# Stepwise mutation of a nanobody against a TonB family protein

The target is a TonB family protein from *Chryseolinea soli*, possibly a single domain of it.

Target sequence: MHNYLLAICLLTSLTSLAQETERVVTTTGDPPVEEEYYILKGHLETKQGPYTKTTSYGTSTGQYENNVRAGVWEFYDSRGDLEQKIDFTKHEVVFSKPFKPLAKSWLLENGERKEYTSGTPPVVIGGMSAVARSITRTIRYPAKARKGGHMGDVTISATITKEGAMIDEKIETGPGHGLDEEALRVVQLIDEEWFPLTIDGEAKDARIFMIITFRLSL

Starting nanobody, numbered sequentially along the chain: QVQLVESGGGLVQAGDSLRLSCAASGRTFNIGVMAWFRQAPGKEREFVAAIFLNDGFTYYADSVRGRFTISKDNAKNTVNLRMNSLKSEDTAIYYCAAADPLLSYDYNLKKDMDYWGQGTQVTVSS

Backbone model:
């Protein structure tokens, strides 16, 4: 008896969505990227309602309202573990595993770096799994550096704008021998959006410092 | 999940050649490096060879460099170890191993393997 009422409620909710939206399922690329989403009837490409994306590196789920991410989005790694949870309506990172390359972030006001004491640092939307998808196929150990036994950390800085774009990437320090340039190249291949530095619910410009390590050991 | 299955082991004589294969299944396009390790009786497991799947770079233990060759076969989704000029000291259980890709090129080949096969015996007689 209780199960019948739950099923009816679920059906009426789905019927309401179906009246205003059309389901789209796509599989593109190699390795394949699978998406399932809904668009408003009578509109080209205006996303509305549930969204799911599945890649070889992870899965994301959430909602769209008028082509904008709305509510809580969840991002999972390839093993199915939760990596990140962002509330795009409240503009809040609910949970995120650390973005491992991030060593430091600064509030950027009028071109000046400033410490901040409370707030949420910038994160890549989709977490480490999204960035892994973008760069793991491309990072290489430059052959001269490898043969010469050169290794170490490259520090790359960049601005994360309050609109979520990464710009002005710069090599700060590195061991040289082609490692610095390779690190910059792969950071510049990050094409995912950022969730910006957030202080008291407001998006802010930030200067971030990232470390890319080259090391092979036994 | 990634599953690794070794094959090609057996009994051979010193000086012979042997080819081991490791078949990977599951989400294999999530693998950054594949490697071979070996363990002789009474000894610790030791690194033999590795191949990095994104750039094809290969790396060998000193004891096998010049005699062993690691390669991949993308059509069969396998990694092979061709072992030439085998010696009695090469007698061991050979294990295939793999690790997830990393954002940095920062691998500890002895400690960072995420997946292991069950092993295949290689015995080299005098």
């Amino acid at each position: 008896m209780h199960n019948y009422l739950l099923a009816i409620c679920l059906l009426t909710s789905l019927t309401s969505l179906a009246q205003e939206t059309e389901r789209v399922v796509t599989t593109t690329g190699d390795p394949p990227v699978e998406e399932e989403y809904y668009i408003l009837k009578g509109h080209l490409e205006t996303k509305q309602g549930p969204y799911t994306k599945t890649t070889s590196y992870g899965t994301s789920t959430g909602q769209y309202e008028n082509n904008v991410r709305a509510g809580v989005w969840e991002f999972y790694d390839s093993r199915g573990d939760l990596e990140q949870k962002i509330d795009f309506t409240k503009h809040e990172v609910v949970f995120s595993k650390p973005f491992k390359p991030l060593a430091k972030s600064w509030l950027l006001e009028n071109g000046e770096r400033k410490e901040y004491t409370s707030g949420t640092p910038p994160v890549v939307i989709g977490g480490m799994s999204a960035v892994a998808r973008s760069i793991t196929r491309t990072i290489r150990y430059p052959a001269k550096a490898r043969k010469g036994g050169h290794m170490g950390d490259v520090t790359i800085s960049a601005t994360i704008t309050k609109e979520g774009a990464m710009i002005d990437e710069k090599i700060e320090t590195g061991p040289g021998h082609g490692l610095d340039e390779e690190a910059l190249r792969v950071v510049q291949l990050i094409d995912e959006e950022w969730f910006p530095l957030t202080i008291d619910g407001e998006a802010k410009d930030a200067r971030i410092f990232m470390i890319i390590t080259f090391r092979l050991s036994l | 999940q990634v599953q690794l299955v070794e094959s090609g082991g057996g009994l051979v004589q010193a000086g012979d050649s042997l080819r081991l294969s490791c078949a990977a299944s599951g989400r294999t396009f999530n693998i950054g490096v594949m490697a071979w390790f070996r363990q002789a009786p009474g000894k610790e497991r030791e690194f033999v060879a590795a191949i990095f799947l994104n750039d094809g770079f290969t790396y060998y233990a000193d004891s096998v460099r010049g005699r062993f060759t690691i390669s991949k076969d993308n059509a069969k989704n396998t990694v092979n170890l061709r072992m030439n000029s085998l010696k009695s000291e090469d007698t061991a259980i050979y294990y295939c191993a793999a690790a997830d890709p990393l954002l940095s090129y920062d691998y500890n080949l002895k400690k960072d393997m995420d997946y292991w096969g069950q092993g295949t015996q290689v015995t080299v007689s005098s």

All structures and binding outcomes here are computed predictions, and none has been measured.

## The CDR3 strand

The first step mutates the nanobody with p.Tyr59Ser + p.Tyr107Trp. Tyr59, in CDR2, rests on target Leu216 and Leu218, while Tyr107, in CDR3, forms backbone hydrogen bonds with Arg215 and Ser217 of a target strand. The variant is a far poorer predicted binder than its parent, the best design so far. It has no reliable pose, so lost packing at 59 cannot be told apart from crowding at 107.

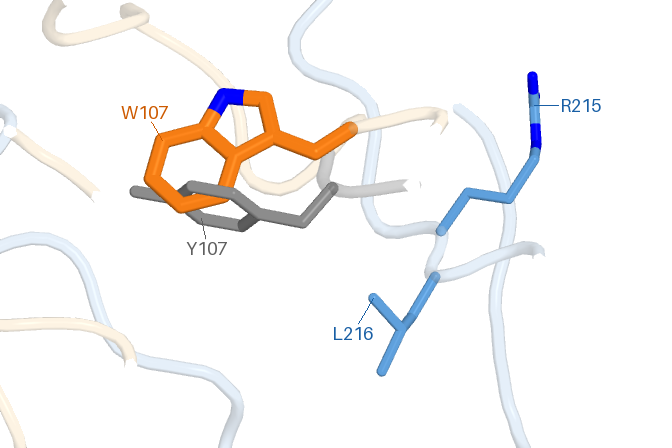
Binder p.Tyr107Trp beside target Arg215 and Leu216, with the old side chain in gray, the new one in orange and target residues in blue. Dashes in these pictures mark polar contacts in a single prediction; the text follows the consensus of the predictions, so the two can differ.

Step 2, p.Asp106Leu, replaces a CDR3 residue that lies against target Thr213 and forms a salt bridge with target Arg215. The mutation is predicted to be very harmful. No dependable complex emerges, but a bulky, branched hydrocarbon may fit badly beside these polar side chains.

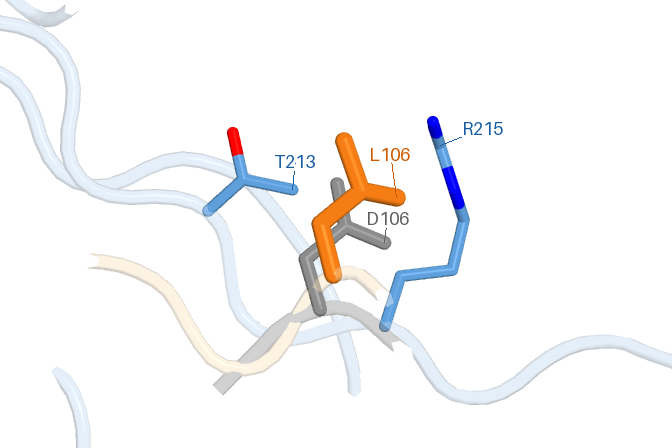
Binder p.Asp106Leu with target Thr213 and Arg215.

## CDR1 and the hydrophobic patch

Step 3 introduces p.Phe29Tyr + p.Leu103Phe. Phe29 of CDR1 touches target Pro31 and Ser56, and Leu103 of CDR3 sits on a hydrophobic patch formed by target Pro101, Met128, Val131 and Ile135. The result is a better predicted binder and becomes the parent. Tyr29 keeps the old contacts and adds a backbone hydrogen bond to target Arg137, while Phe103 extends to target Ile190 and Ile212. Some packing shifts elsewhere, with target Leu216 trading binder Tyr59 and Leu109 for Tyr107. The larger ring at 103 plausibly fills the patch better, although this step cannot divide the credit.

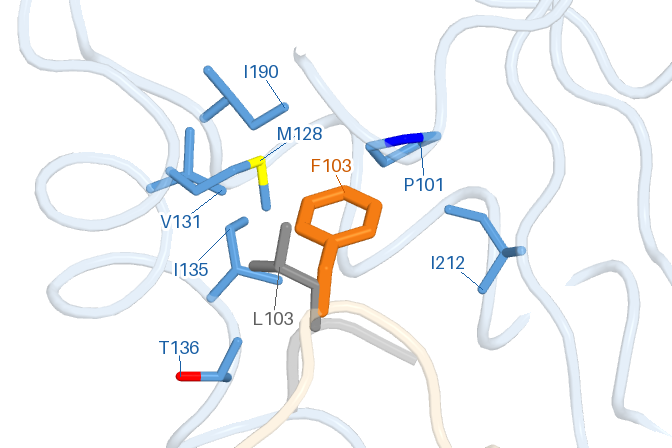
Binder p.Leu103Phe among target Pro101, Met128, Val131, Ile135, Ile190 and Ile212.

In step 4, p.Arg27Tyr alters a CDR1 residue that only grazes target Thr55, Ser56 and Ser78. Predicted binding is essentially unchanged, and the parent stays. Tyr27 packs against target Ser56 and hydrogen-bonds to the backbone there and at Thr55, which suggests that extra contacts on this loop are worth little.

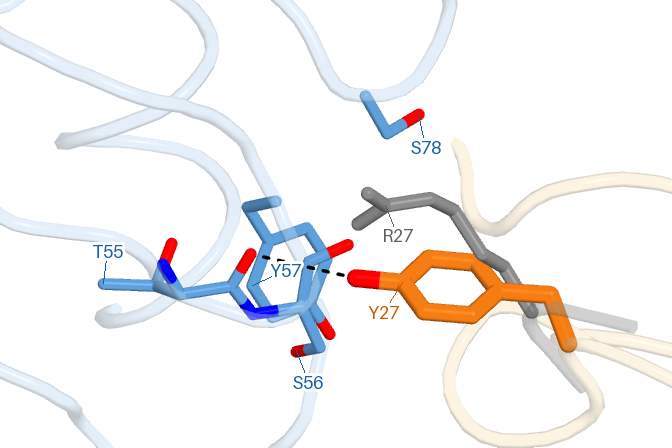
Binder p.Arg27Tyr near target Thr55, Ser56, Tyr57 and Ser78.

## The target's terminal strand and helical face

Step 5 makes p.Asn108Tyr in CDR3, where the asparagine lightly brushes target Ser217 and Leu218. This is predicted to be strongly harmful. Tyr108 finds no stable partner, binder Pro101 loses its packing on target Thr136, and binder Tyr107 loses that on target Leu216. The asparagine may therefore matter by shaping CDR3, even though it makes little contact itself.

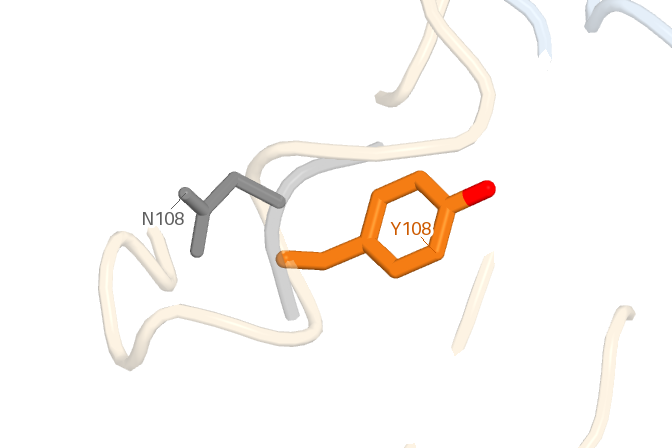
Binder p.Asn108Tyr, with the old binder laid onto the new pose and no target residue close enough to draw.

Step 6 combines p.Phe57Arg + p.Phe103Leu. Phe57 of CDR2 lies on target Arg146 and Leu216, and Phe103 occupies the hydrophobic patch. Together the mutations give a much poorer predicted binder, which cannot be placed with confidence. An arginine near target Arg146 could be repelled, and leucine offers the patch less surface, but the effects are not separated here.

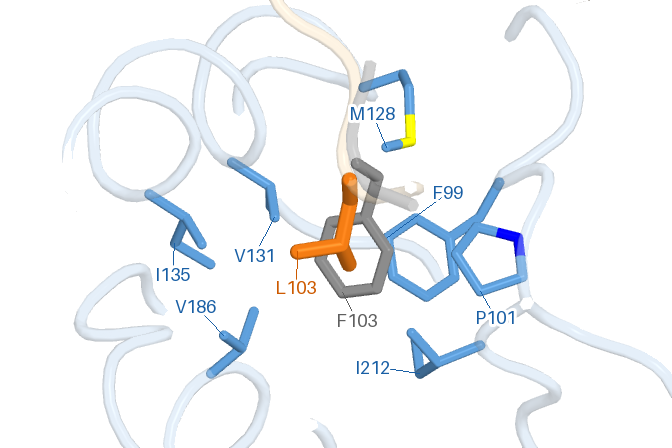
Binder p.Phe103Leu with target residues including Pro101, Met128, Val131, Ile135 and Ile212.

Step 7 is p.Asn54Leu + p.Leu109Gln. Asn54 of CDR2 hydrogen-bonds to the backbone of target Thr136 and touches target Arg137. Leu109 of CDR3 pairs its backbone with target Ser217 and leans on target Leu218. The combination is predicted to be very harmful, and its pose is uncertain. Either mutation could be responsible, since a leucine side chain cannot form the hydrogen bond and glutamine is a polar partner for a nonpolar contact.

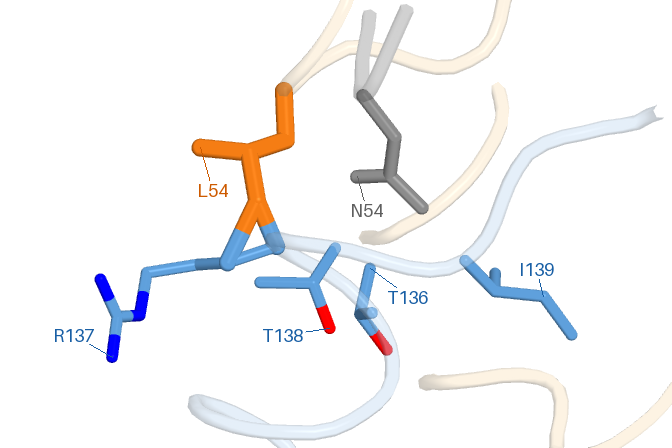
Binder p.Asn54Leu beside target Thr136, Arg137, Thr138 and Ile139.

Step 8 applies p.Tyr29His + p.Phe103Gly, changing the ring that meets target Pro31 and Ser56 and the ring on the hydrophobic patch. The variant is a far poorer predicted binder, with no trustworthy pose. Glycine probably leaves the patch uncovered and loosens CDR3, though histidine may also contribute. The design from step 3 remains the parent.

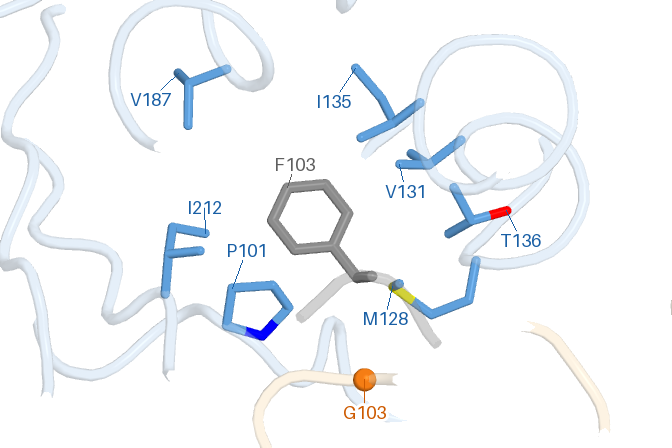
Binder p.Phe103Gly, laid onto the earlier design's pose, near target Pro101, Met128, Val131, Ile135 and Ile212.

## Side chains along the paired strands

Step 9, p.Asp106Ala, acts on an aspartate that in this parent contacts target Thr213 without the earlier salt bridge. The mutation is predicted to be helpful and is carried forward. Ala106 touches the same threonine, so the contacts do not explain the gain. Set beside step 2, the result suggests that the charge is dispensable and that leucine's size or shape is the difficulty.

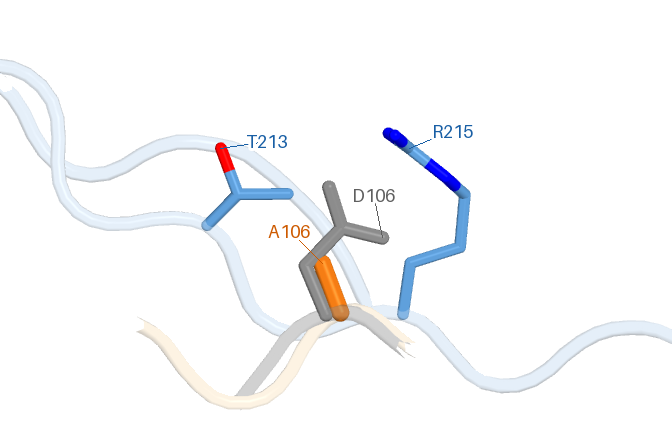
Binder p.Asp106Ala with target Thr213 and Arg215.

In step 10, p.Tyr107Phe removes the hydroxyl from a residue that pairs with the backbone of target Arg215 and Ser217 and covers target Leu216. A much poorer predicted binder results. Phe107 keeps the backbone bonds but loses the leucine contact, while binder Pro101 gains packing on target Tyr57 and binder Ala106 a backbone bond to target Thr213. The hydroxyl may help position the ring or the loop, but the contacts do not account for so large a loss.

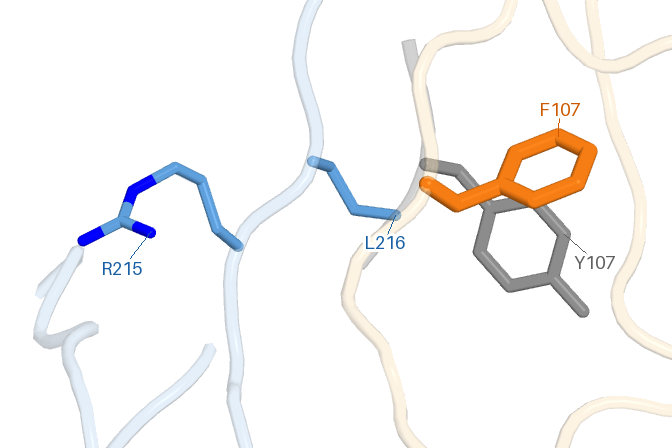
Binder p.Tyr107Phe against target Arg215 and Leu216.

## CDR1 and the flanks of CDR3

Step 11 pairs p.Arg27Tyr + p.Asn108Asp. Arg27 now hydrogen-bonds to the backbone of target Ser78, and Asn108 still skims target Ser217 and Leu218. The pair is predicted to be harmful. Tyr27 rests on target Ser78, and Asp108 scarcely reaches target Ser217. Despite some new contacts elsewhere, binder Asp55 lets go of target Arg140 and Tyr141. Since p.Arg27Tyr alone is neutral in an earlier parent, position 108 is the likelier cause.

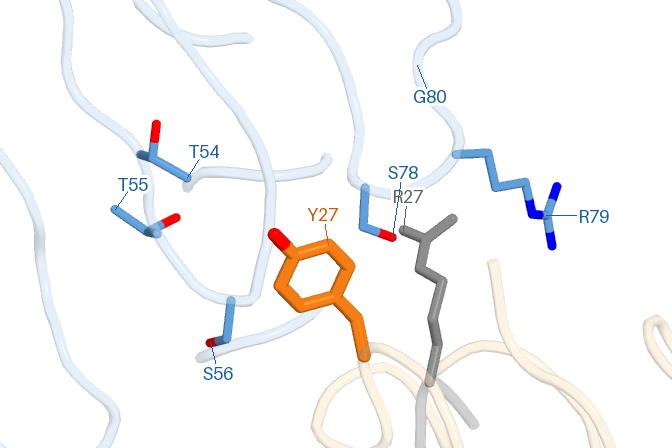
Binder p.Arg27Tyr near target Thr55, Ser56, Ser78 and Arg79.

Step 12, p.Tyr29Asp, puts a short acidic side chain in place of the ring lying on target Pro31 and Ser56. The mutation is predicted to be harmless, though it brings no gain and is not kept. Asp29 makes only glancing contact with those residues, implying that aromatic packing here contributes little.

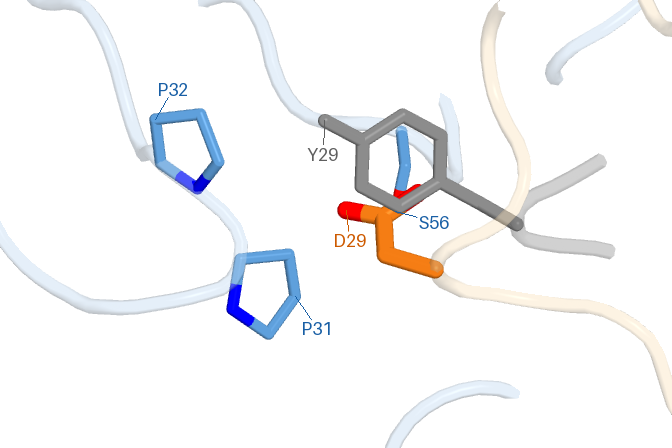
Binder p.Tyr29Asp beside target Pro31, Pro32 and Ser56.

Step 13 joins p.Arg27Tyr + p.Tyr107Phe + p.Asn108Asp. In the parent, Arg27 bonds to target Ser78, Tyr107 runs along target Arg215 to Ser217, and Asn108 sits loosely by the end of that strand. This variant is a far poorer predicted binder and has no well-defined pose. The result agrees with steps 10 and 11, with no sign that the mutations compensate for one another.

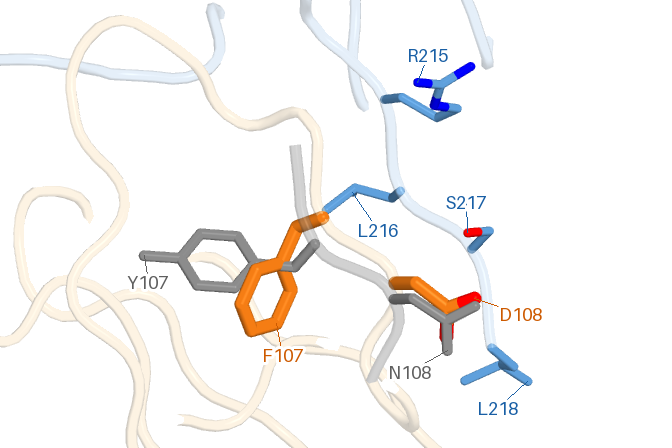
Binder p.Tyr107Phe + p.Asn108Asp along target Arg215, Leu216, Ser217 and Leu218.

## Around target Thr136 and Arg137

Step 14 brings p.Tyr29Phe + p.Asp100Glu + p.Leu102Pro. Tyr29 contacts target Pro31 and Ser56, and in CDR3 Asp100 forms a salt bridge with target Arg79 while Leu102 just reaches target Thr136. The set is predicted to be helpful and supplies the new parent. Phe29 touches target Ser56 and makes a backbone hydrogen bond to target Arg137, Glu100 keeps the salt bridge, and Pro102 remains marginal. Binder Phe103 gains a backbone hydrogen bond to target Thr136, although binder Asn30 and Ser104 give up some contact. Proline may stiffen the loop and glutamate may reach its partner more easily, but no single mutation can be credited.

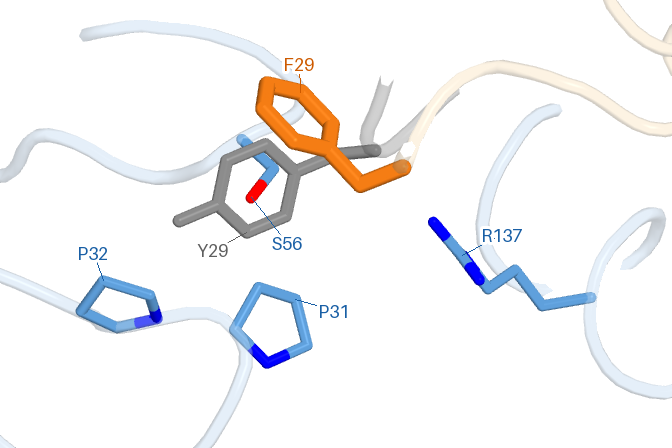
Binder p.Tyr29Phe with target Pro31, Pro32, Ser56 and Arg137.

Step 15 tests p.Asn30Asp + p.Ala106Asp. Asn30 of CDR1 lies at the fringe of target Ser56, Ser78 and Arg137, and Ala106 sits on target Thr213. The variant is neither a better nor a poorer predicted binder, so the parent is retained. Asp30 grazes target Pro31 and Arg137, and Asp106 keeps the threonine contact. Binder Ile31 and Asn54 gain contacts with target Arg137, perhaps offsetting the loss of the Phe29 contacts and the Glu100 salt bridge.

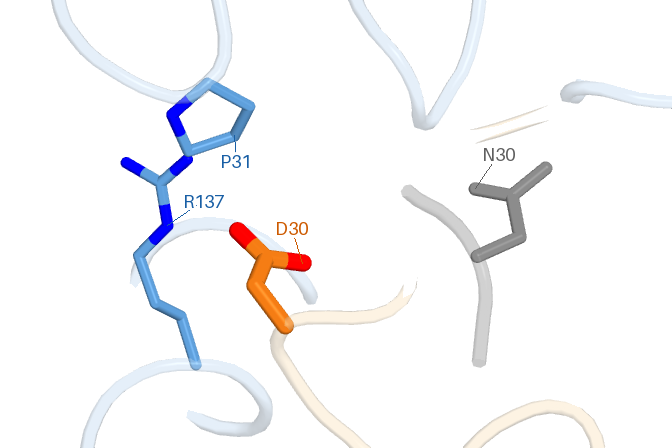
Binder p.Asn30Asp near target Pro31 and Arg137, with the old binder laid onto the new pose.

In step 16, p.Pro102Asn replaces the proline that faintly touches target Thr136. The mutation is predicted to be neutral and is not adopted. Asn102 is equally peripheral, while binder Ser104 gains packing on target Ile212 and Thr213. Proline's rigidity thus seems unnecessary, which weakens it as an explanation for step 14.

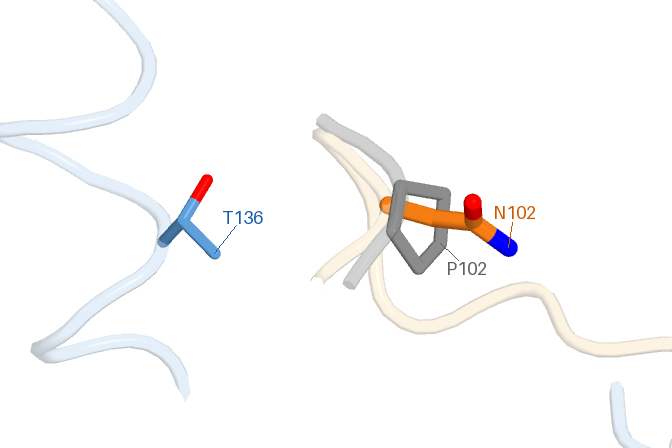
Binder p.Pro102Asn beside target Thr136.

Step 17 makes p.Phe103Leu alone. In this parent, Phe103 presses on target Pro101 and Met128, and its backbone hydrogen-bonds to target Thr136. The leucine variant is a poorer predicted binder. Leu103 touches target Pro101, Met128, Val131 and Ile135, and binder Asn30 and Ser104 gain contacts, but the bond to target Thr136 is gone. Wider contact need not mean a better fit, and the flat ring may seat the loop more favorably. This comparison supports a role for Phe103 in step 3.

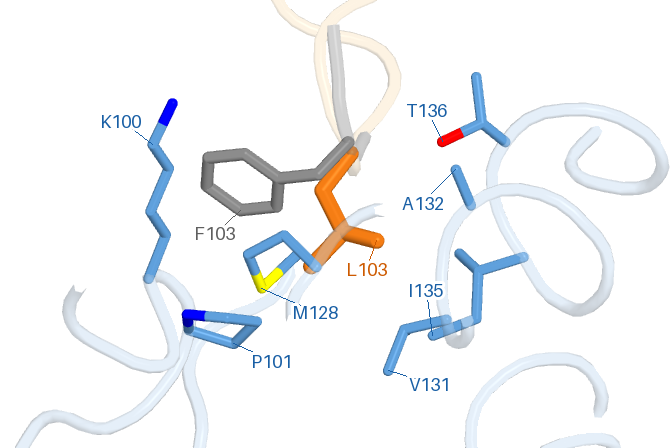
Binder p.Phe103Leu among target Pro101, Met128, Val131, Ile135 and Thr136.

## The interface as a whole

The best design overall comes from step 14 and carries p.Asp100Glu + p.Leu102Pro + p.Leu103Phe + p.Asp106Ala, position 29 having returned to phenylalanine. It is a far better predicted binder than the starting nanobody, and its interface is modelled with moderate confidence.

Final sequence: QVQLVESGGGLVQAGDSLRLSCAASGRTFNIGVMAWFRQAPGKEREFVAAIFLNDGFTYYADSVRGRFTISKDNAKNTVNLRMNSLKSEDTAIYYCAAAEPPFSYAYNLKKDMDYWGQGTQVTVSS

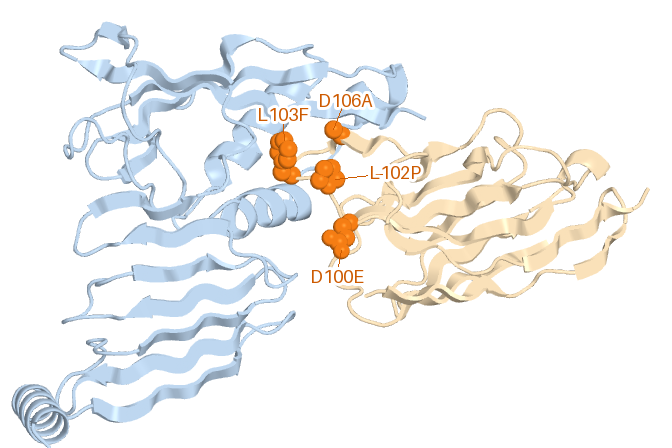
The final complex, with the target in pale blue, the binder in pale orange and side chains that differ from the start as orange spheres.

The predictions favor a binder whose CDR3 pairs with the target strand from Thr213 to Ser217, through the backbones of binder Tyr105, Tyr107 and Leu109, and sets Phe103 on the hydrophobic patch around target Met128. They prefer phenylalanine to leucine at binder position 103, tyrosine with its hydroxyl at 107, and asparagine at 108. Position 106 suits a small side chain, with alanine favored and aspartate tolerated.

The best model also keeps an acidic binder residue 100 near target Arg79, polar binder Asn54 against the backbone at target Thr136, and binder Phe47, Phe52, Phe57 and Leu109 over target Leu216 and Leu218. None of these is mutated alone, so their individual weight is uncertain. Binder positions 27, 29 and 102 appear permissive. The predictions disfavor bulk at 106 or 108, a smaller residue at 103, loss of the Tyr107 hydroxyl, and combinations that alter CDR2 and CDR3 contact residues together.